# Fitting a minibinder to an Alistipes relaxase domain

The target is a relaxase/mobilization nuclease domain-containing protein from Alistipes, and the binder is an 80-residue helical miniprotein.

Target sequence: MVANIRSDSSPGGALYYNKEKVDKDEAEILYWQKMLEPYDKRGRLDIDACMESFRPYLEANRRTSNTVSHVSLNPSPEDKLTDEQLREVAREYMERMGYGNQPYIVFKHKDISREHLHIVSLRVDENGHKISDSYDLSCPAVL

Starting binder: MTIKELLEMLKNIKSKKDALKFYSEMMDFIKEKGGKNKEVAKKLLKNFMKIVKKFLENGEYEVKESDIYDFEDLFNELAQ

Modelled complex:
């Protein structure tokens, strides 16, 4: 499993990227939590519902910049995972990263020979603390 | 979480942190009901954002009884 993590100041960019893929049938919504149902009337991505679901966290934590997390997860090419197995991979990854109580949405991308995941969430937890990613070792005692 | 338990959480919100904890539980409740009434869910979120805004404006805001009744009506509608 290879993870690639990006931060952004607004969820709009990450959501529009995934919406473009969904509209082309190159991705689909796989899972969401702690959000309004993210489907519009046509079964596509409802960006407004996603933005409104993120708004409580964004409004509550105005001091923090780069509040958006956009993760791509790439399973090993040899693994043939079902959608349910992919949901569990996403949930376990997010739990390990400290996002278990965060609103997030998972997209399965299938626009090439290999399926992979994109996850959009917020780096600010309910206590106002920045959620550290696994590659940012800010405490020397960890090393 | 039951509607009664959610309303009790709402009554006891004292901070933005408490409000976000309630939000997390409210969204779990909405999803558990299948998300079939998205318009009711949007109203719940709109009412909740009004509360968050008051905490941002006033620092120390207590949830009003009328807010409790509004949430109760919406939760009951969602659970039908």
């Amino acid at each position: 499993m290879v993870a690639n993590i990006r931060s952004d100041s607004s969820p709009g960019g990450a959501l529009y990227y995934n919406k473009e893929k969904v509209d082309k049938d190159e991705a689909e919504i796989l899972y969401w939590q702690k959000m309004l149902e993210p489907y519009d009337k046509r079964g596509r991505l409802d960006i407004d519902a996603c933005m409104e679901s993120f708004r409580p966290y964004l409004e509550a934590n105005r001091r923090t910049s780069n509040t958006v997390s956009h993760v791509s997860l790439n399973p090993s090419p040899e693994d043939k995972l079902t959608d349910e197995q992919l949901r569990e991979v996403a949930r376990e990854y997010m739990e390990r990263m400290g996002y278990g109580n965060q609103p997030y949405i998972v997209f399965k991308h299938k626009d090439i020979s290999r399926e992979h995941l994109h996850i959009v969430s917020l780096r600010v937890d309910e206590n106002g603390h920045k959620i550290s990613d696994s590659y940012d070792l800010s405490c020397p005692a960890v090393l | 979480m039951t509607i009664k338990e959610l309303l009790e959480m709402l009554k006891n919100i004292k901070s933005k942190k408490d409000a976000l904890k309630f939000y997390s539980e409210m969204m779990d409740f909405i999803k558990e009901k299948g998300g079939k009434n998205k318009e009711v869910a949007k109203k719940l979120l709109k009412n909740f954002m009004k509360i968050v805004k008051k905490f941002l404006e006033n620092g120390e805001y207590e949830v009003k009884e009328s807010d409790i009744y509004d949430f109760e009506d919406l939760f009951n509608e969602l659970a039908q």

The target's site combines a helical face around P56, a strand and loop from Y31 to Y39, and a loop carrying E126 and N127. The binder meets it with helices 2 and 3.

Every structure and binding outcome here is a computer prediction, with nothing measured. Each variant is compared with the working design, the best one so far. Edits always refer to binder residues.

## Around the target's P56

After L20->I, M49->F and N76->F, how well does the binder bind?

Result: Probably far less well. Binder L20 and M49 both lie against target P56, while N76 has no steady contact. The variant has no reliable pose, so the cause cannot be traced.

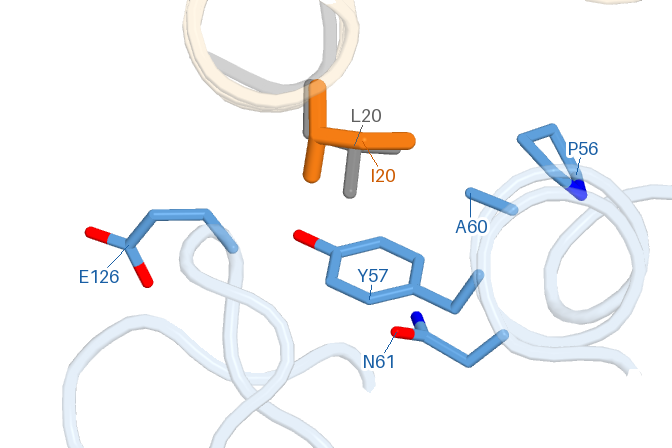
L20->I beside target P56, Y57, A60 and E126, with the old side chain gray, the new one orange and target residues blue. The close-ups each come from a single predicted structure, whose polar contacts are dashed; some don't hold up in repeat predictions, and the text doesn't count them.

Do L20->Y and M49->Q make the association less stable?

Result: Yes, it is predicted to be less stable. Both new side chains hydrogen-bond to the target's backbone, but Y20 gives up target A60, and Q49 gives up R55 and E59. The polar bonds apparently fail to repay the lost packing.

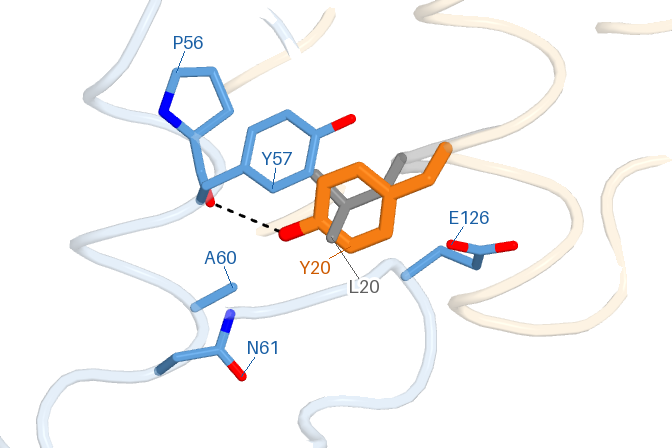
L20->Y beside target P56, Y57, A60 and E126.

Does binding get worse or better with M49->Q alone?

Result: Worse, most likely. Glutamine still touches target R55 and P56 but loses E59. Methionine's flexible, nonpolar chain probably covers this surface better than an amide can.

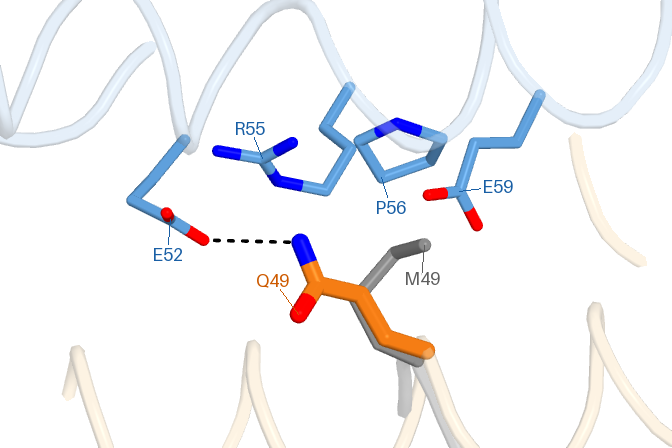
M49->Q beside target R55, P56 and E59.

How do N47->L and L56->W affect the favourability of binding?

Result: It goes up in the model, and both edits enter the working design. Binder L56 touches only target E59, whereas tryptophan also covers P56 and A60. That broader contact may help, though L47, which stays clear of the target, could also contribute.

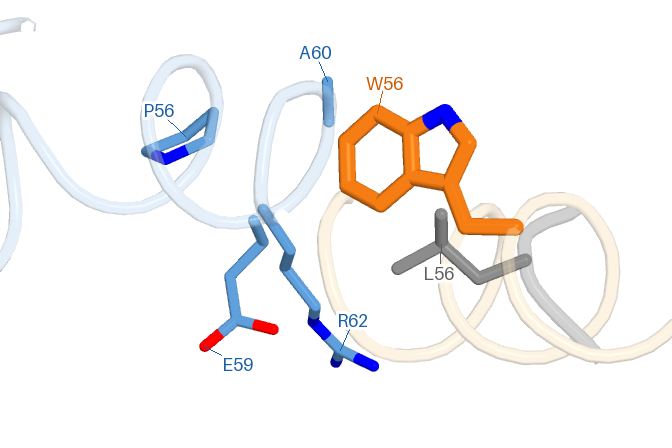
L56->W beside target P56, E59 and A60.

## The edges of the site

With K16->Y, K38->R and A41->M, would binding suffer?

Result: Yes, predicted binding suffers badly. Binder R38 keeps the salt bridge to target D46 but drops the hydrogen bond to E37's backbone. Y16 moves its hydrogen bond from target A60 to P56, and M41 only grazes the surface. Binder L20 and M49 also lose contacts, suggesting a disturbed central fit.

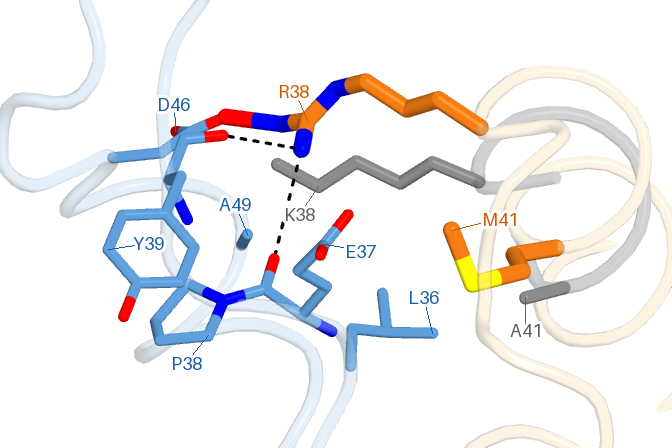
K38->R and A41->M beside target L36, E37, Y39 and D46.

Do K31->Q and G35->N sacrifice binding strength?

Result: No, predicted strength is preserved. Binder Q31 keeps the hydrogen bond to target W32's backbone and adds another to K34's, while N35 bonds to E37. Exposed hydrogen bonds compete with water, which may explain the lack of gain. Neither edit is kept.

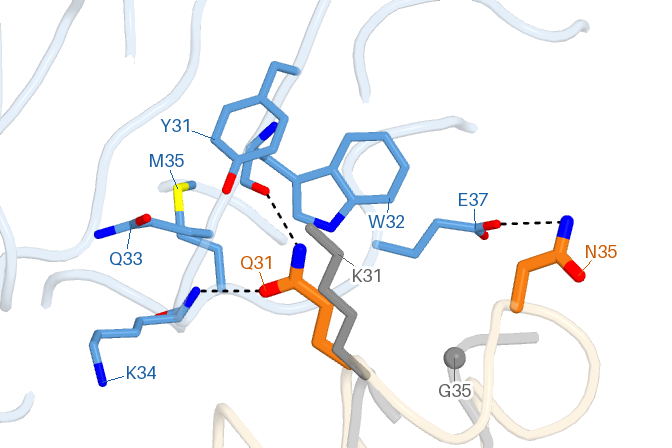
K31->Q and G35->N beside target W32, K34 and E37.

After K17->Q, how well does the binder bind?

Result: Probably about as well as before. Lysine touches target E126 and N127, and glutamine only N127. The positive charge seems dispensable, but the working design stays unchanged.

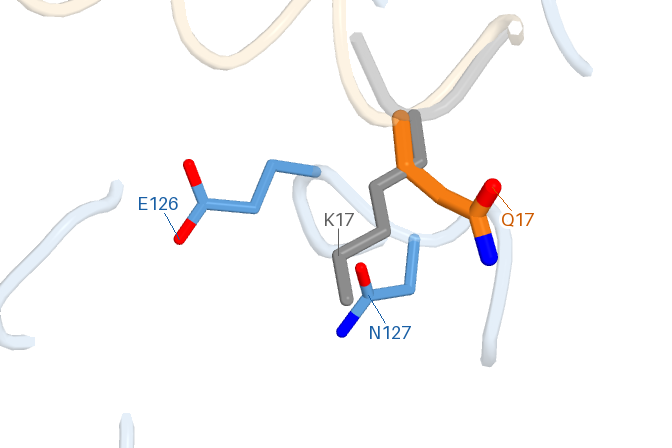
K17->Q beside target E126 and N127.

## The binder's hydrophobic face

Do L20->F and L45->G make the association less stable?

Result: Yes, modelled stability falls. Binder F20 keeps leucine's partners, but G45 has no side chain to reach target L36 and E52, and binder W56 loses target P56. The gap at 45 is a plausible cause, although neither edit is tested alone.

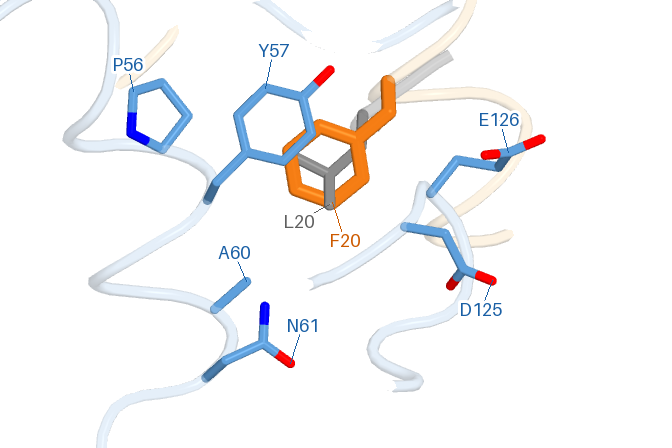
L20->F beside target P56, Y57, A60 and E126.

Does binding get worse or better with L45->P?

Result: Most likely neither. Proline loses target E52 but still meets L36, and binder Y23 and M27 gain contact with target S53. These gains may offset small losses elsewhere. Proline can also strain a helix, and the working design retains leucine.

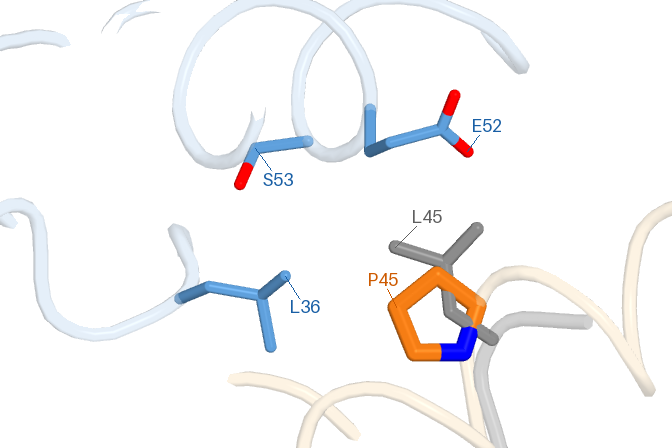
L45->P beside target L36, E52 and S53.

How do F22->Y, W56->I and Y69->K affect the favourability of binding?

Result: It is predicted to rise, and all three are carried forward. Binder I56 keeps target E59 and A60 but loses P56, while positions 22 and 69 have no steady target contact. The contacts do not explain the gain, but tryptophan's bulk is evidently optional.

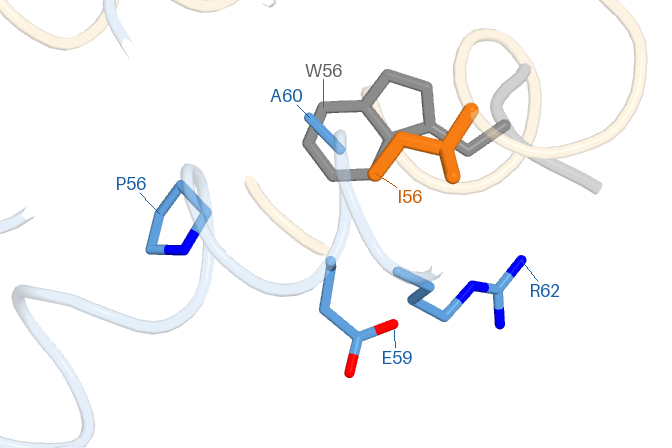
W56->I beside target P56, E59 and A60.

## Helix 2 and the target's K34

With D28->N and F48->A, would binding suffer?

Result: Yes, it is expected to. Neutral N28 loses the salt bridge to target K34, and small A48 no longer reaches target P56. Binder E25 takes over the bridge but sits near the like-charged target E126. Either edit could be responsible.

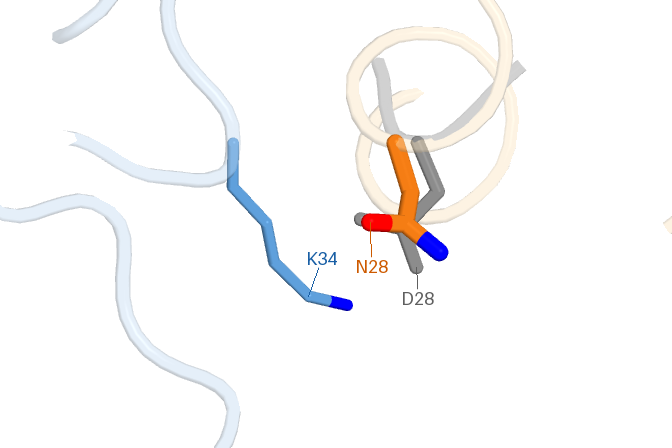
D28->N beside target K34.

Do M27->F and E57->I sacrifice binding strength?

Result: Yes, a great deal of predicted strength goes. Binder M27 lies along target K34, M35 and L36, but phenylalanine misses L36. Position 57 only brushes the target in either form. The binder shifts and its K38 loses its backbone hydrogen bonds, perhaps because a rigid ring fits poorly at 27.

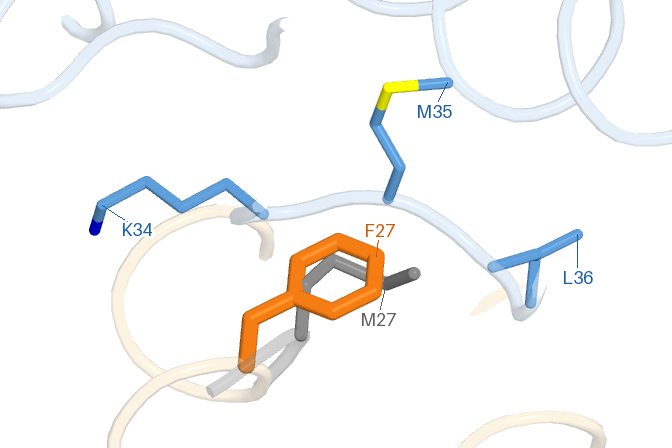
M27->F beside target K34, M35 and L36.

After M27->E and K31->A, how well does the binder bind?

Result: Probably far less well, and no dependable pose emerges. Glutamate would put a charge against the target's nonpolar M35 and L36, and alanine cannot supply lysine's hydrogen bond to target W32. Both could be costly.

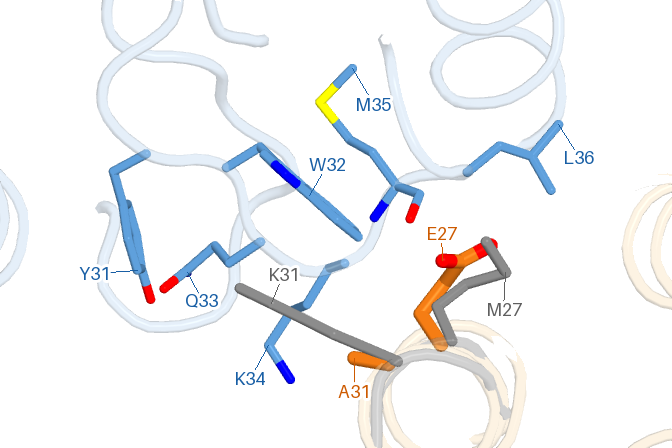
M27->E and K31->A, laid onto the working design's pose, beside target W32, K34, M35 and L36.

Do M27->Y, A41->L and K42->Q make the association less stable?

Result: Yes, computed stability drops. Binder Y27 hydrogen-bonds to target K34's backbone but leaves M35 and L36. Q42 picks up target L36 and E37, while L41 makes no steady contact. The pose shifts again, consistent with a poor fit for rings at 27.

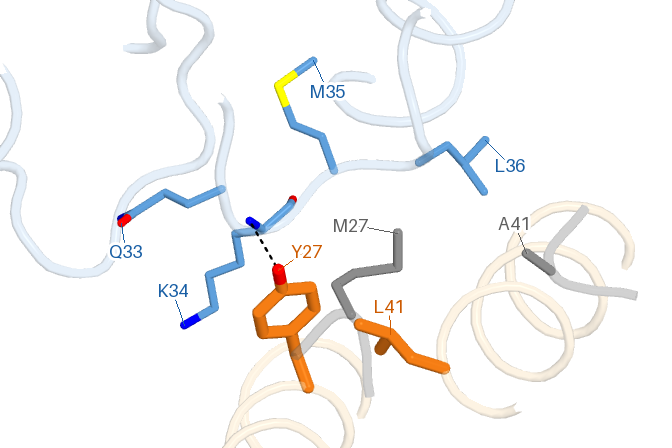
M27->Y and A41->L beside target K34, M35 and L36.

Does binding get worse or better with K31->Q alone?

Result: Most likely neither. Glutamine keeps the hydrogen bond to target W32's backbone, adds one to K34's and leans against Q33. A neutral donor appears to serve as well as lysine, which stays in the working design.

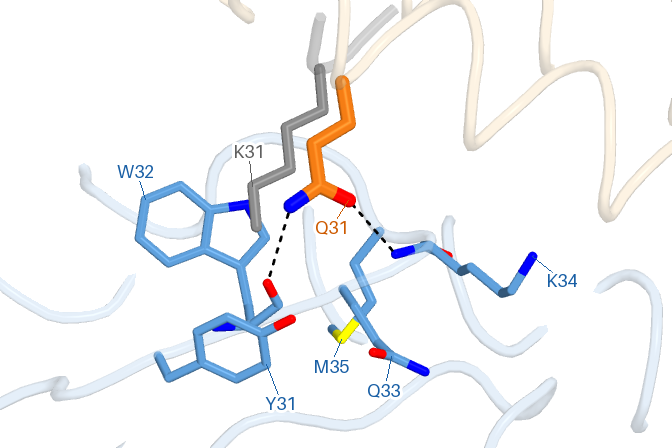
K31->Q beside target W32, Q33 and K34.

How do Y23->R and D28->S affect the favourability of binding?

Result: It falls sharply in the prediction, leaving no trustworthy pose. Binder Y23 rests against target P56 and Y57 and hydrogen-bonds to S53's backbone, a role arginine probably fills poorly. Serine also removes the charge that pairs with target K34.

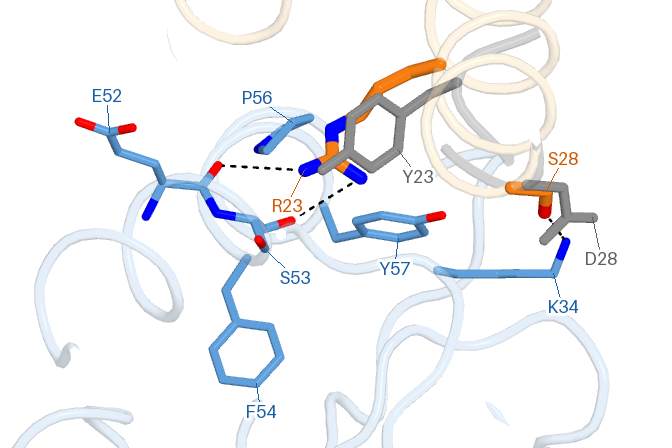
Y23->R and D28->S beside target K34, S53, P56 and Y57.

## The target's N127 loop and P56 helix

With K17->Q and K33->Q, would binding suffer?

Result: No, predicted binding improves, and both edits are kept. Binder Q17 touches target N127 as lysine does, and position 33 has no steady contact, so the contacts offer no explanation. K17->Q alone is neutral in an earlier working design, which hints at a role for K33->Q or the combination.

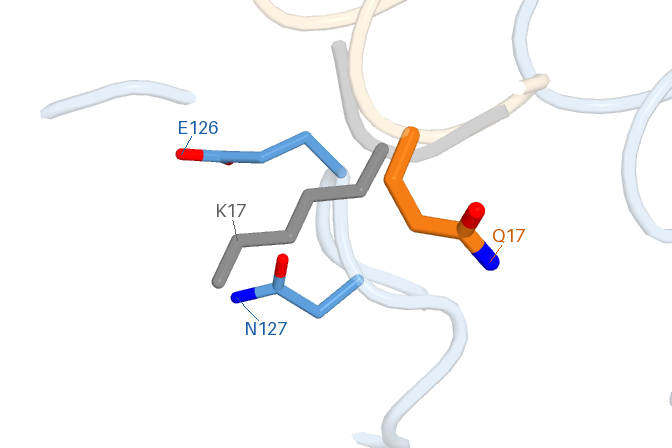
K17->Q beside target E126 and N127.

Does V52->L sacrifice binding strength?

Result: No, predicted strength improves, and the edit is kept. Binder V52 makes no steady contact, but the longer leucine reaches target P56. This single edit probably helps by extending the nonpolar cover over the proline ring.

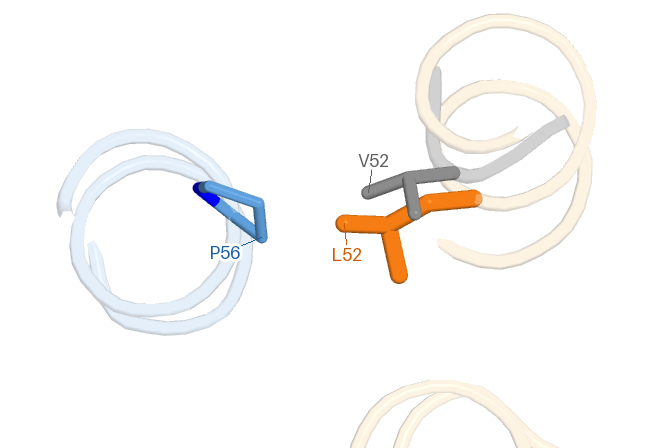
V52->L beside target P56.

## What this target wants

The V52->L variant is the best design overall, with a confidently modelled interface and far better predicted binding than the start. It carries K17->Q, F22->Y, K33->Q, N47->L, V52->L, L56->I and Y69->K.

Final binder: MTIKELLEMLKNIKSKQDALKYYSEMMDFIKEQGGKNKEVAKKLLKLFMKILKKFIENGEYEVKESDIKDFEDLFNELAQ

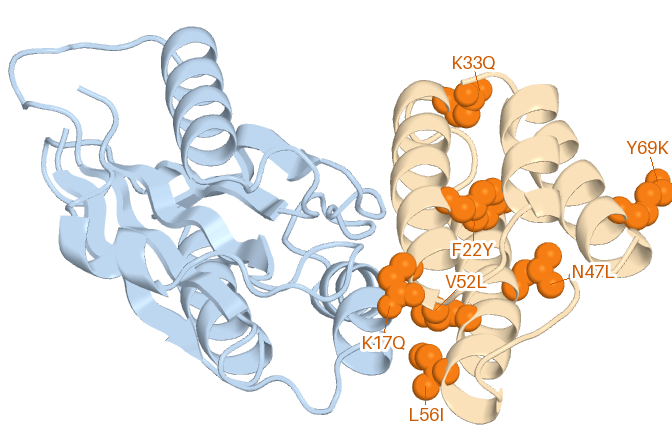
The final complex, with the target pale blue, the binder pale orange and side chains that differ from the start as orange spheres.

The predictions favor nonpolar packing around target P56, supplied by binder L20, Y23, F48, M49 and L52, with I56 beside target E59 and A60. Against target L36, they favor a flexible methionine at binder 27 and a nonpolar side chain at 45.

Around that core, the favored designs pair binder D28 with target K34 and binder K38 with target D46. Binder K16, K31 and K38 donate hydrogen bonds to the target's backbone, and glutamine serves equally at 31. Binder 17, beside target N127, accepts lysine or glutamine.

The clearest thing to avoid is trading packing for polarity, as with glutamine at 49. Variants with a ring or charge at 27, arginine at 23, no acid at 28, or tiny residues at 45 or 48 also fare worse in the predictions, though each carries other edits that may share the blame.